# A nanobody on the helical face of PaREP6

A phenylalanine sat in the middle of the site, its ring presented by a helix, with small hydrophobic residues beside it and charged ones around the rim. It belonged to our target, PaREP6, from the TACK group of archaea, and the binder was a nanobody of 117 residues.

The target sequence: MEKWKKLEEEAREIRRSEADWNFIESQPPKIRAALKFYVETGDLYVASRIADMSIEEFNDLRKRAGIPNVC

The starting nanobody: QVQLQESGGGLVQAGGSLRLSCKASGIIFSIPLMTWYRQAPGKERELVALIDTKNRSLTVDSVKGRFTISRDNVQNTVYLEMNNLKPEDTAVYYCNAFDMVLNRDYWGQGTQVTVSS

Predicted structure:
């Protein structure tokens, strides 16, 4: 059992547990999809592309959604 | 330069299934981010599903559980399996490839999906 896979799962669980799900579920469908993708993957770049935003703009959105920057 | 061609659209009754294909051709330097969009008459083009360079996929809530995206890297083809189709799924479906090296989008011409009640 590799230590790196355990750390990735722990990071995902932290993102899931700390996220503001009321905020996420209230967003338009594209933005909601992007935030959910970030919660599951921690990948800012792909999530920003889903949201049609710059990485900086999506990072601000992540903060508003309460999702910690743990990968 | 990448060229995309969608196929597999058509007319189907509600509850039916279709499988869309998006074949990429041309010079491909890296596995792209592949996305399906759709556009109904009088509406904005909307995201449906995507599959990223690491084979992680996403579908939007309105089609979750009914649509599945996959890719075949040998055939350079991305698929959208559409099950339990509803009239609200009627749209032109477009394939997009995002080249992460060139930072460029490429679009197909679209394939019509019509779901009758």
């Amino acid at each position: 059992m590799e230590k790196w896979k355990k750390l990735e799962e722990e990071a995902r669980e932290i993102r899931r547990s700390e996220a503001d799900w009321n905020f996420i579920e209230s967003q338009p469908p594209k933005i909601r999809a992007a935030l959910k993708f970030y919660v599951e993957t921690g990948d800012l770049y792909v999530a920003s592309r889903i949201a049609d935003m710059s990485i900086e703009e999506f990072n601000d959105l992540r903060k508003r959604a309460g999702i910690p920057n743990v990968c | 330069q990448v060229q995309l061609q969608e196929s597999g659209g058509g007319l189907v009754q509600a509850g039916g299934s279709l499988r869309l294909s998006c074949k990429a051709s041309g010079i491909i330097f890296s596995i792209p981010l592949m996305t399906w969009y759709r556009q109904a008459p009088g509406k904005e083009r909307e995201l449906v599903a995507l599959i990223d360079t690491k084979n992680r996929s996403l579908t939007v809530d309105s089609v979750k559980g009914r649509f599945t995206i996959s890719r075949d890297n040998v055939q350079n083809t991305v698929y959208l399996e559409m099950n339990n189709l509803k009239p609200e799924d009627t749209a032109v479906y477009y394939c997009n490839a995002f080249d992460m090296v060139l930072n460029r989008d490429y679009w197909g011409q679209g394939t019509q999906v019509t779901v009758s009640s």

Every structure and every effect on binding here was a computational judgment of a predicted interface, and none was measured. Numbering runs sequentially along each chain, with no antibody scheme applied.

That phenylalanine was F37. At the start, the nanobody's CDR2 lay across it and the target's A33, T41 and I50, while CDR3 met the target's Y45 and R49. Each variant was built on the best design so far, which I will call the reference, and compared with it.

## CDR2 and the target's D43

D52K/L58D rendered the binder far less potent in the prediction. The binder's D52 had sat near the like charge of the target's D43, so lysine might have seemed a natural partner. But L58 had rested on the target's A33 and F37, a poor setting for a carboxylate. No reliable pose emerged, and the two substitutions could not be separated.

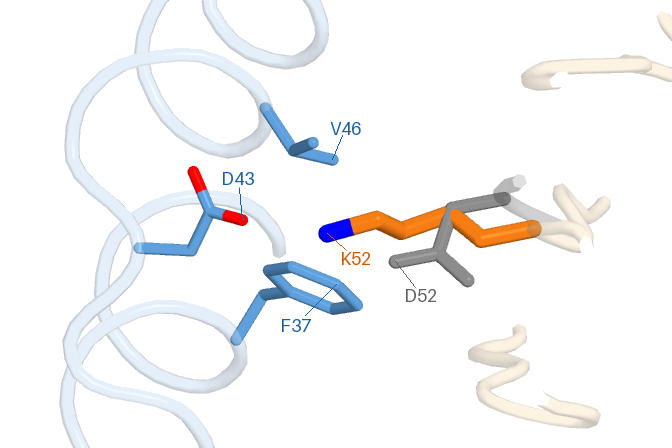
D52K laid onto the earlier pose, with the old side chain gray, the new one orange, and the target's F37, D43 and V46 blue. Each close-up shows one of several predicted models, with close polar atoms joined by dashes; some don't hold up in repeat predictions, and the text doesn't count them.

With T53Q on the binder, predicted affinity increased relative to the reference. Threonine at this CDR2 position had made no steady contact, whereas glutamine just grazed the target's D43 and V46. Its extra reach may have helped, though so light a touch was a thin explanation. T53Q was carried forward.

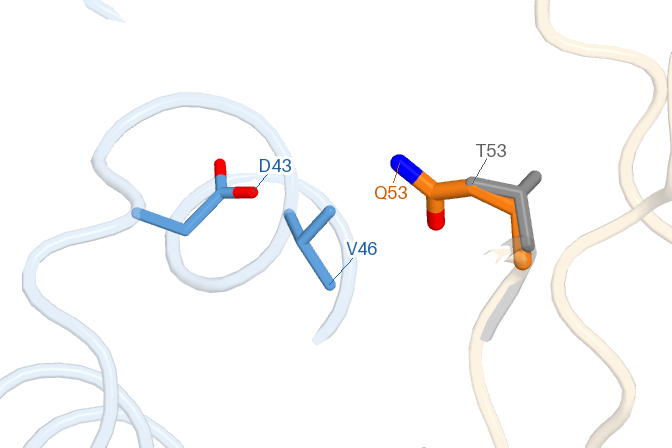
T53Q beside the target's D43 and V46.

R56L made computed binding much weaker. The CDR2 arginine had done two jobs, lying against the target's F37, T41 and D43 and forming a salt bridge with D43. Leucine offered hydrocarbon without the length or charge, which was probably why the complex no longer settled into a convincing arrangement.

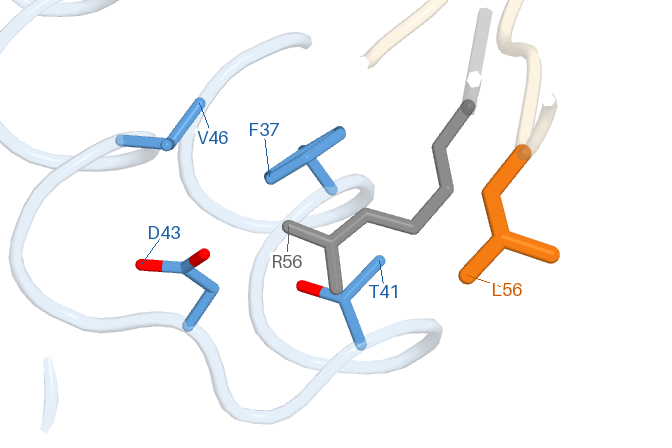
R56L among the target's F37, T41, D43 and V46.

## CDR1 and CDR3 around Y45 and R49

After L33R/D105S, the expected affinity was far lower, and the pose became uncertain. In CDR1, L33 had brushed the target's V46 and R49; in CDR3, D105 had formed a salt bridge with R49. The pair put a positive charge near that arginine while removing its acidic partner, and either could have hurt.

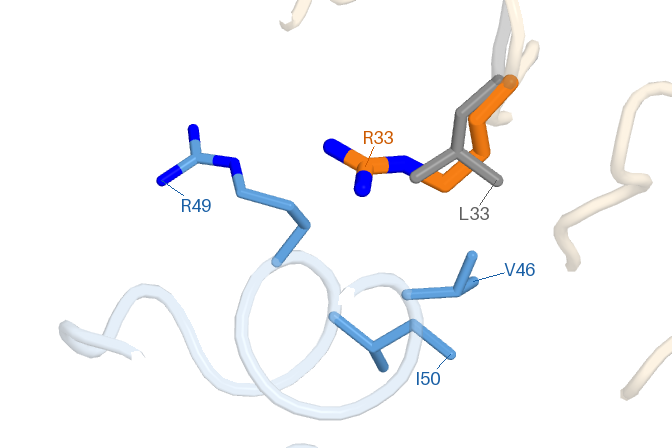
L33R laid onto the earlier pose, near the target's V46, R49 and I50.

Relative to the reference, M100R was predicted to bind much worse. This CDR3 methionine had leaned on the target's Y45. Arginine can stack on a tyrosine, but here no dependable pose was found, suggesting that a charge was unwelcome so near the target's V46 and R49.

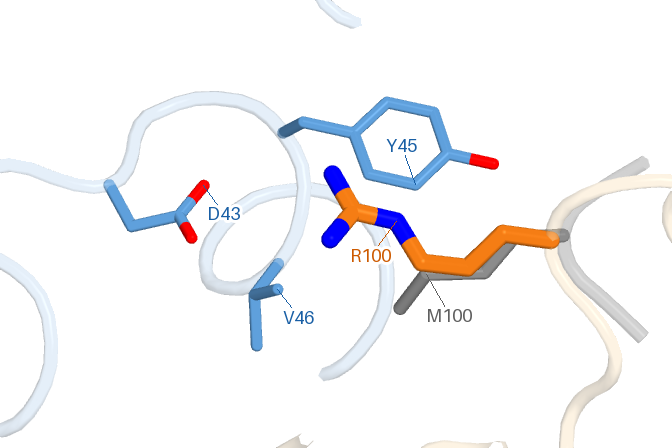
M100R with the target's D43, Y45 and V46.

Modeling suggested that, upon R56W/F98K, the binder lost much of its affinity. Tryptophan could not reproduce the salt bridge from R56 to the target's D43, and lysine put a positive charge where CDR3's F98 had lain against the target's R49. With no trustworthy pose, this variant alone could not apportion the loss.

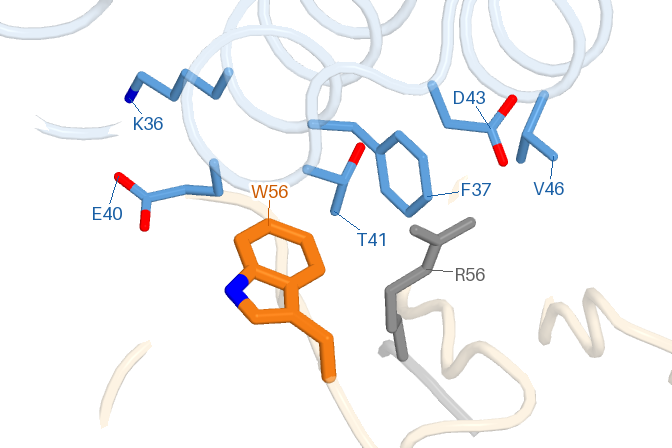
R56W with target residues including F37, T41 and D43.

F98Y left the binder about as potent as before in the model. Tyrosine lay against the target's R49 just as phenylalanine had, so the added hydroxyl appeared to offer nothing useful. The reference kept F98.

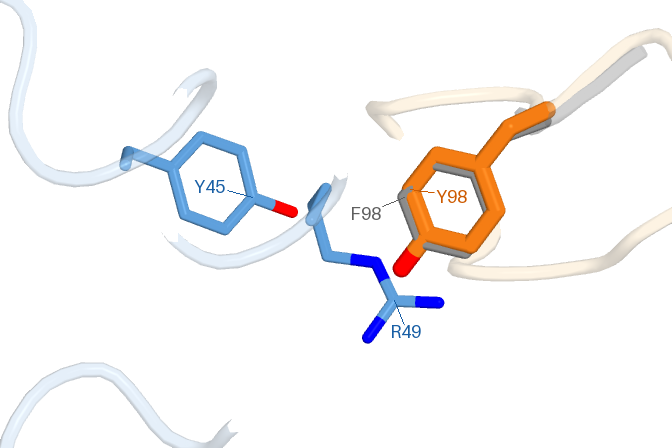
F98Y next to the target's Y45 and R49.

With P32L/F98L, computed affinity increased greatly, and this variant became the reference. Position 32 in CDR1 made no steady contact as either proline or leucine, and L98 still rested on the target's R49.

The contacts changed elsewhere. The binder's M100 now reached the target's V46 and R49, and L58 reached K36. The binder's D52 was no longer close to the like charge of D43, although framework residue D61 gave up a salt bridge with the target's R32. I read this as a reseating of the loops, for which neither substitution could take sole credit.

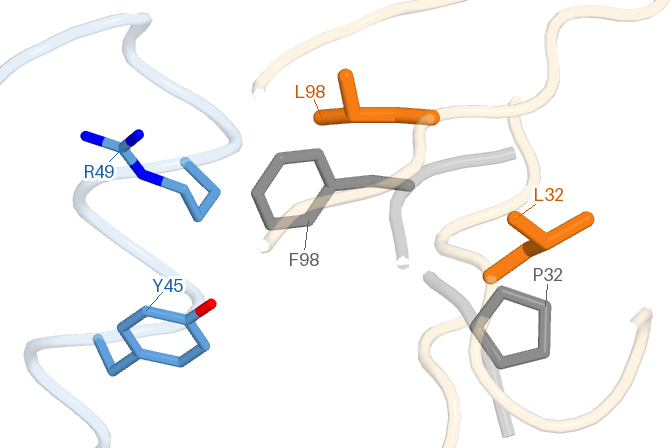
P32L/F98L, with the target's Y45 and R49.

M100L made essentially no difference to predicted binding. Leucine kept the backbone hydrogen bond to the target's Y45 and the packing on Y45 and R49, but lost V46. Meanwhile, the binder's N103 picked up packing and a hydrogen bond with R49, perhaps in compensation. Methionine stayed.

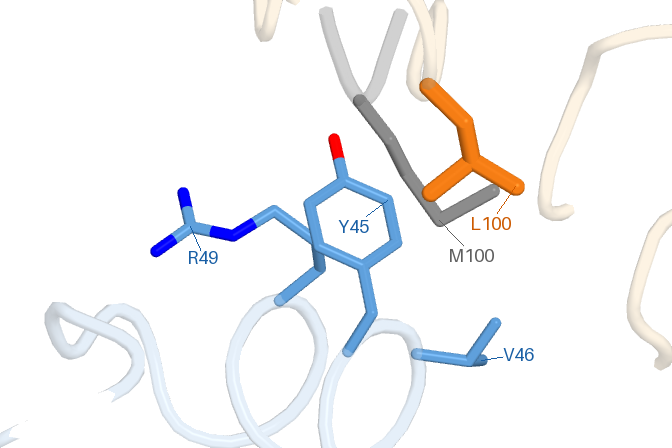
M100L against the target's Y45, V46 and R49.

## The surface from A33 to I50

After L58Y/M100D, modeled affinity was much lower, with no credible pose. L58 had covered the target's A33, K36 and F37, while M100 had covered Y45, V46 and R49. Aspartate might have paired with R49, but it offered little of methionine's nonpolar surface. For the moment, either substitution could have been responsible.

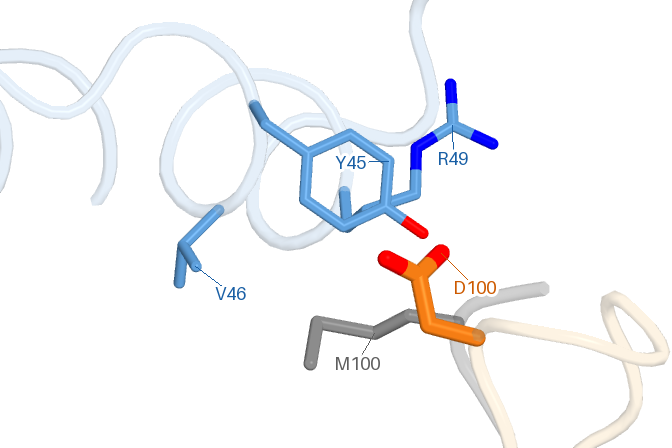
M100D laid onto the earlier pose, by the target's Y45, V46 and R49.

On its own, L58Y was predicted to bind better than the reference, and it was kept. Tyrosine lay on the target's A33 and K36 and let go of F37. Its broad ring may have suited the alanine and the hydrocarbon stem of the lysine. This also pointed to M100D as the likely cause of the previous loss.

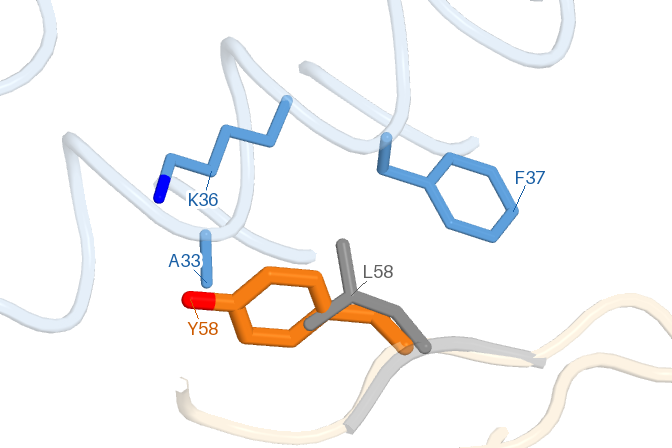
L58Y with the target's A33, K36 and F37.

Modeling suggested that, upon L50F/Y58E, the binder lost affinity. In CDR2, F50 touched the target's F37 and I50, as leucine had. E58 kept A33 but lost K36, despite their opposite charges, and the binder's D52 came off F37. New contacts elsewhere, including a restored salt bridge from D61 to the target's R32, evidently did not make up the difference. Neither substitution was tested alone.

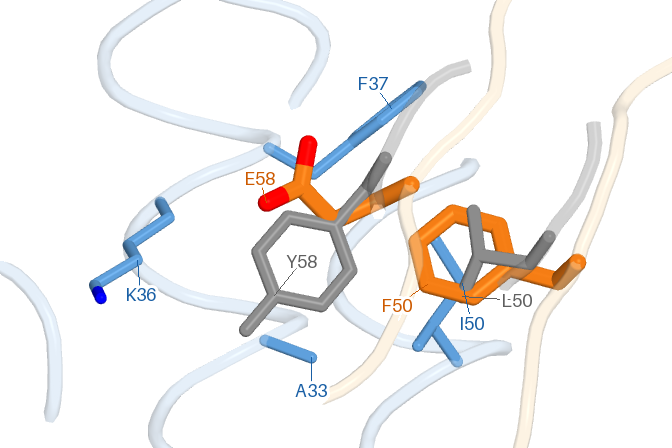
L50F/Y58E with the target's A33, K36, F37 and I50.

L50H rendered the binder far less potent by computation. The nanobody adopted a different pose, in which histidine met the target's F37 and V46 and left I50. A polar ring was probably a poor replacement for leucine against such a hydrophobic patch.

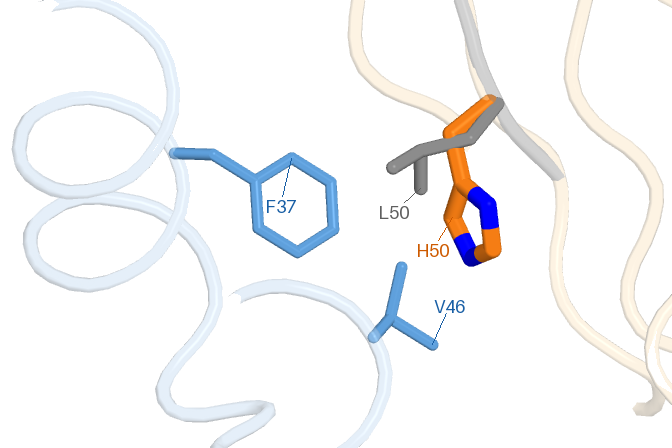
L50H near the target's F37 and V46, with the old binder laid onto the new pose.

With L50Q/D52E, predicted affinity decreased sharply, and no pose could be trusted. The binder's L50 had packed against the target's F37 and I50, and its D52 against F37 and V46. A polar amide and a longer acid both plausibly disturbed that nonpolar surface, though their shares were unknown.

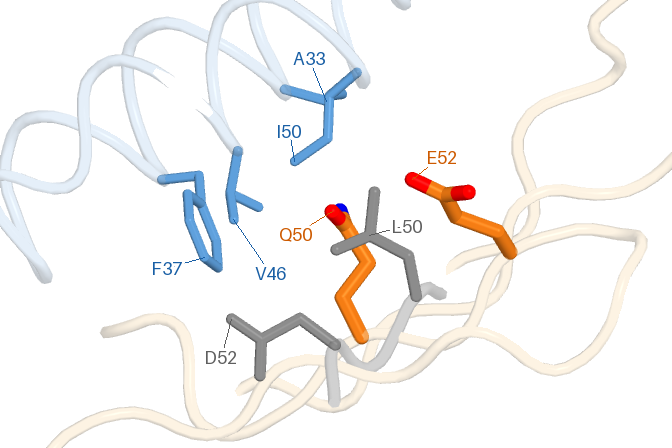
L50Q/D52E with the target's A33, F37, V46 and I50.

L33F made modeled binding much weaker. By this stage the CDR1 leucine rested on the target's I50. Phenylalanine was hydrophobic too, yet yielded no reliable complex. Taken with the earlier arginine variant, this suggested limited room for a larger side chain.

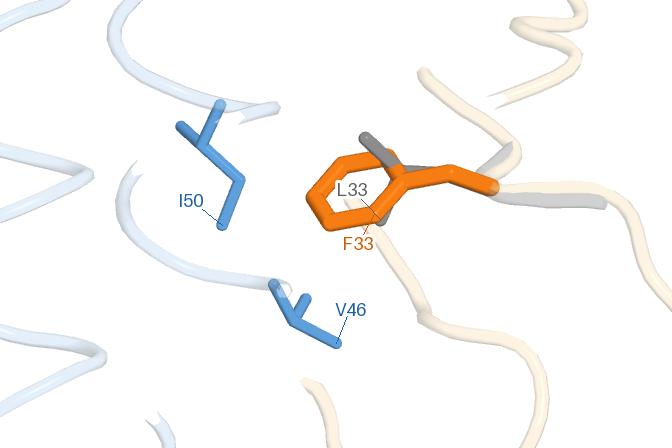
L33F laid onto the earlier pose, beside the target's V46 and I50.

After Y58N, the computed affinity was far lower. Where tyrosine had covered the target's A33 and K36, asparagine only skimmed K36 and F37. The binder's framework L47 came onto A33, but apparently could not compensate. Position 58 seemed to need more nonpolar surface than a short amide supplied.

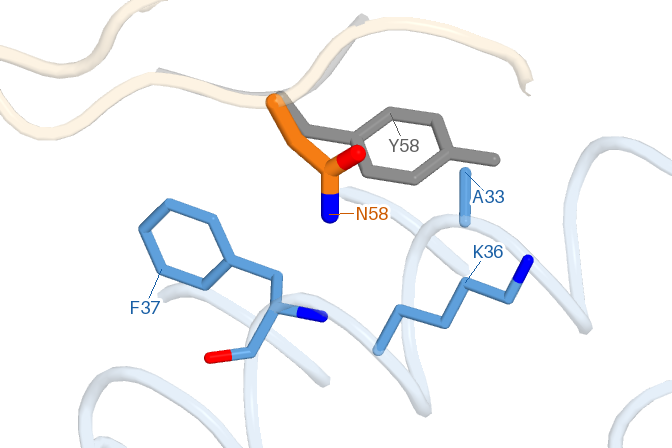
Y58N with the target's A33, K36 and F37.

## Around F37 and T41

Relative to the reference, R56W was expected to bind far worse. Arginine's packing on the target's F37, T41 and D43, and its salt bridge with D43, gave way to an undetermined pose. Tryptophan was thus damaging even without F98K, and a large ring appeared to be no substitute for arginine.

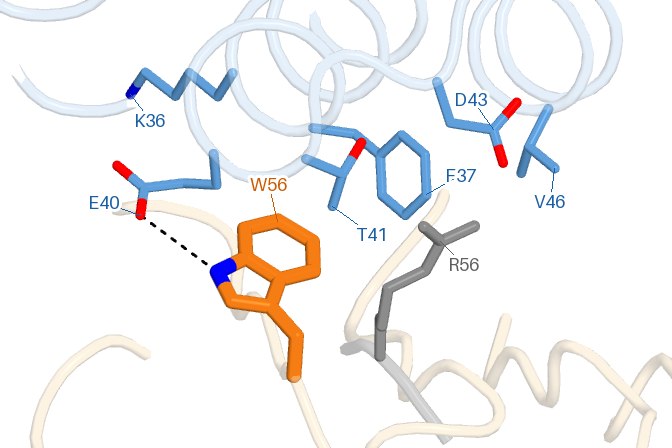
R56W near the target's K36, F37, E40, T41, D43 and V46.

Modeling suggested that, upon R56K/N103D, the binder lost a great deal of affinity. In CDR3, N103 had only brushed the target's R49 and D52, while D103 formed a salt bridge with R49 and a hydrogen bond with Y45. But K56 held no steady contact, and the binder's L33 left the target's I50. Positive charge alone seemed insufficient at 56, although the effect of N103D by itself remained unknown.

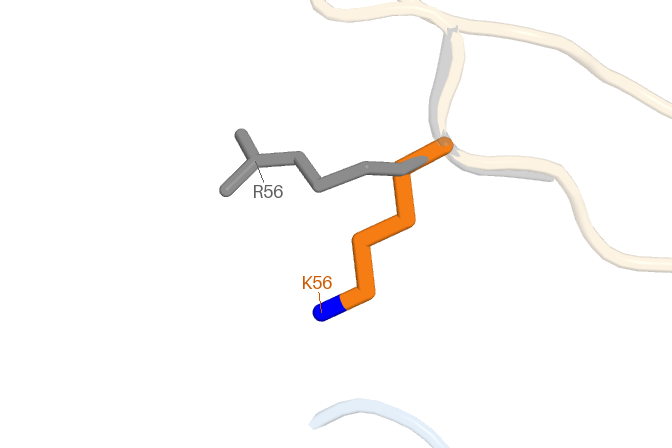
R56K, with the old binder laid onto the new pose and no target residue close enough to draw.

L50V/S57Y rendered the binder much less potent in the prediction. The shorter valine kept the target's I50 but no longer reached F37, and its CDR2 companion Y57 merely grazed F37, as serine had. The binder's L47 again met the target's A33. Lost packing on F37 was a plausible cause, though the tyrosine may have contributed.

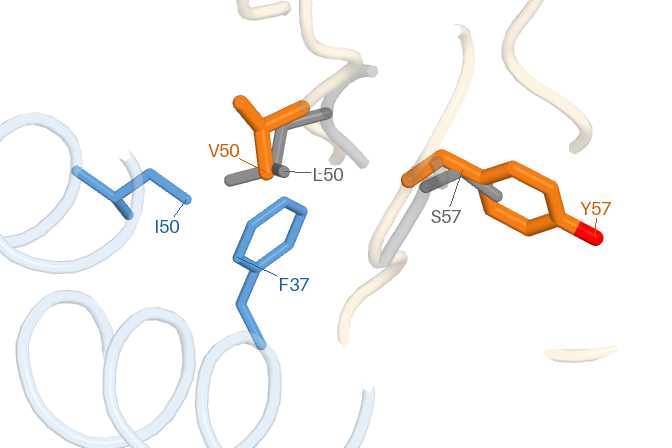
L50V/S57Y with the target's F37 and I50.

## The interface as a whole

The best design carried P32L/T53Q/L58Y/F98L. It had a confidently modeled interface and was predicted to bind far better than the starting nanobody.

Its sequence: QVQLQESGGGLVQAGGSLRLSCKASGIIFSILLMTWYRQAPGKERELVALIDQKNRSYTVDSVKGRFTISRDNVQNTVYLEMNNLKPEDTAVYYCNALDMVLNRDYWGQGTQVTVSS

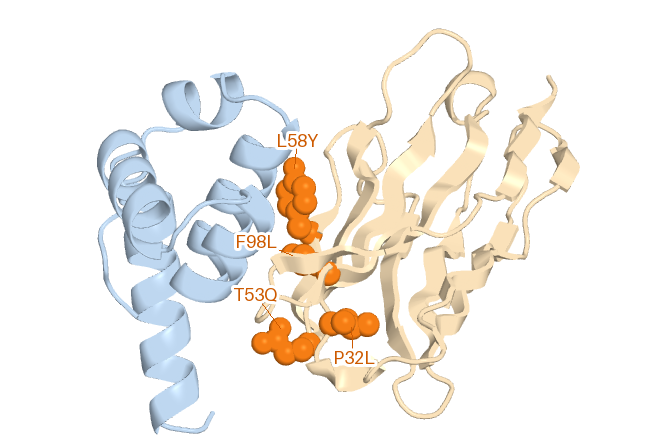
The final complex, with the target pale blue, the binder pale orange, and side chains that differ from the start as orange spheres.

So what did this target want? The predictions favored a closely fitted hydrophobic center, with binder leucines at 50 over the target's F37 and I50, and at 33 against I50. They favored arginine at 56, lying along the target's F37 and T41 and pairing with D43; no replacement tried there held up. Tyrosine was preferred at 58, over the target's A33 and K36, and glutamine at 53.

In CDR3, they favored methionine or leucine at 100 against the target's Y45, and an uncharged side chain at 98 against R49, with the best result coming from leucines at 98 and 32 together. The binder's D52 packed on F37 and V46 but was never changed alone, and D61, paired with the target's K36, was never varied.

The predictions argued against charge at binder position 100, polar or shorter residues at 50, larger ones at 33, and short polar ones at 58. Above all, they discouraged trading nonpolar packing for a possible new salt bridge.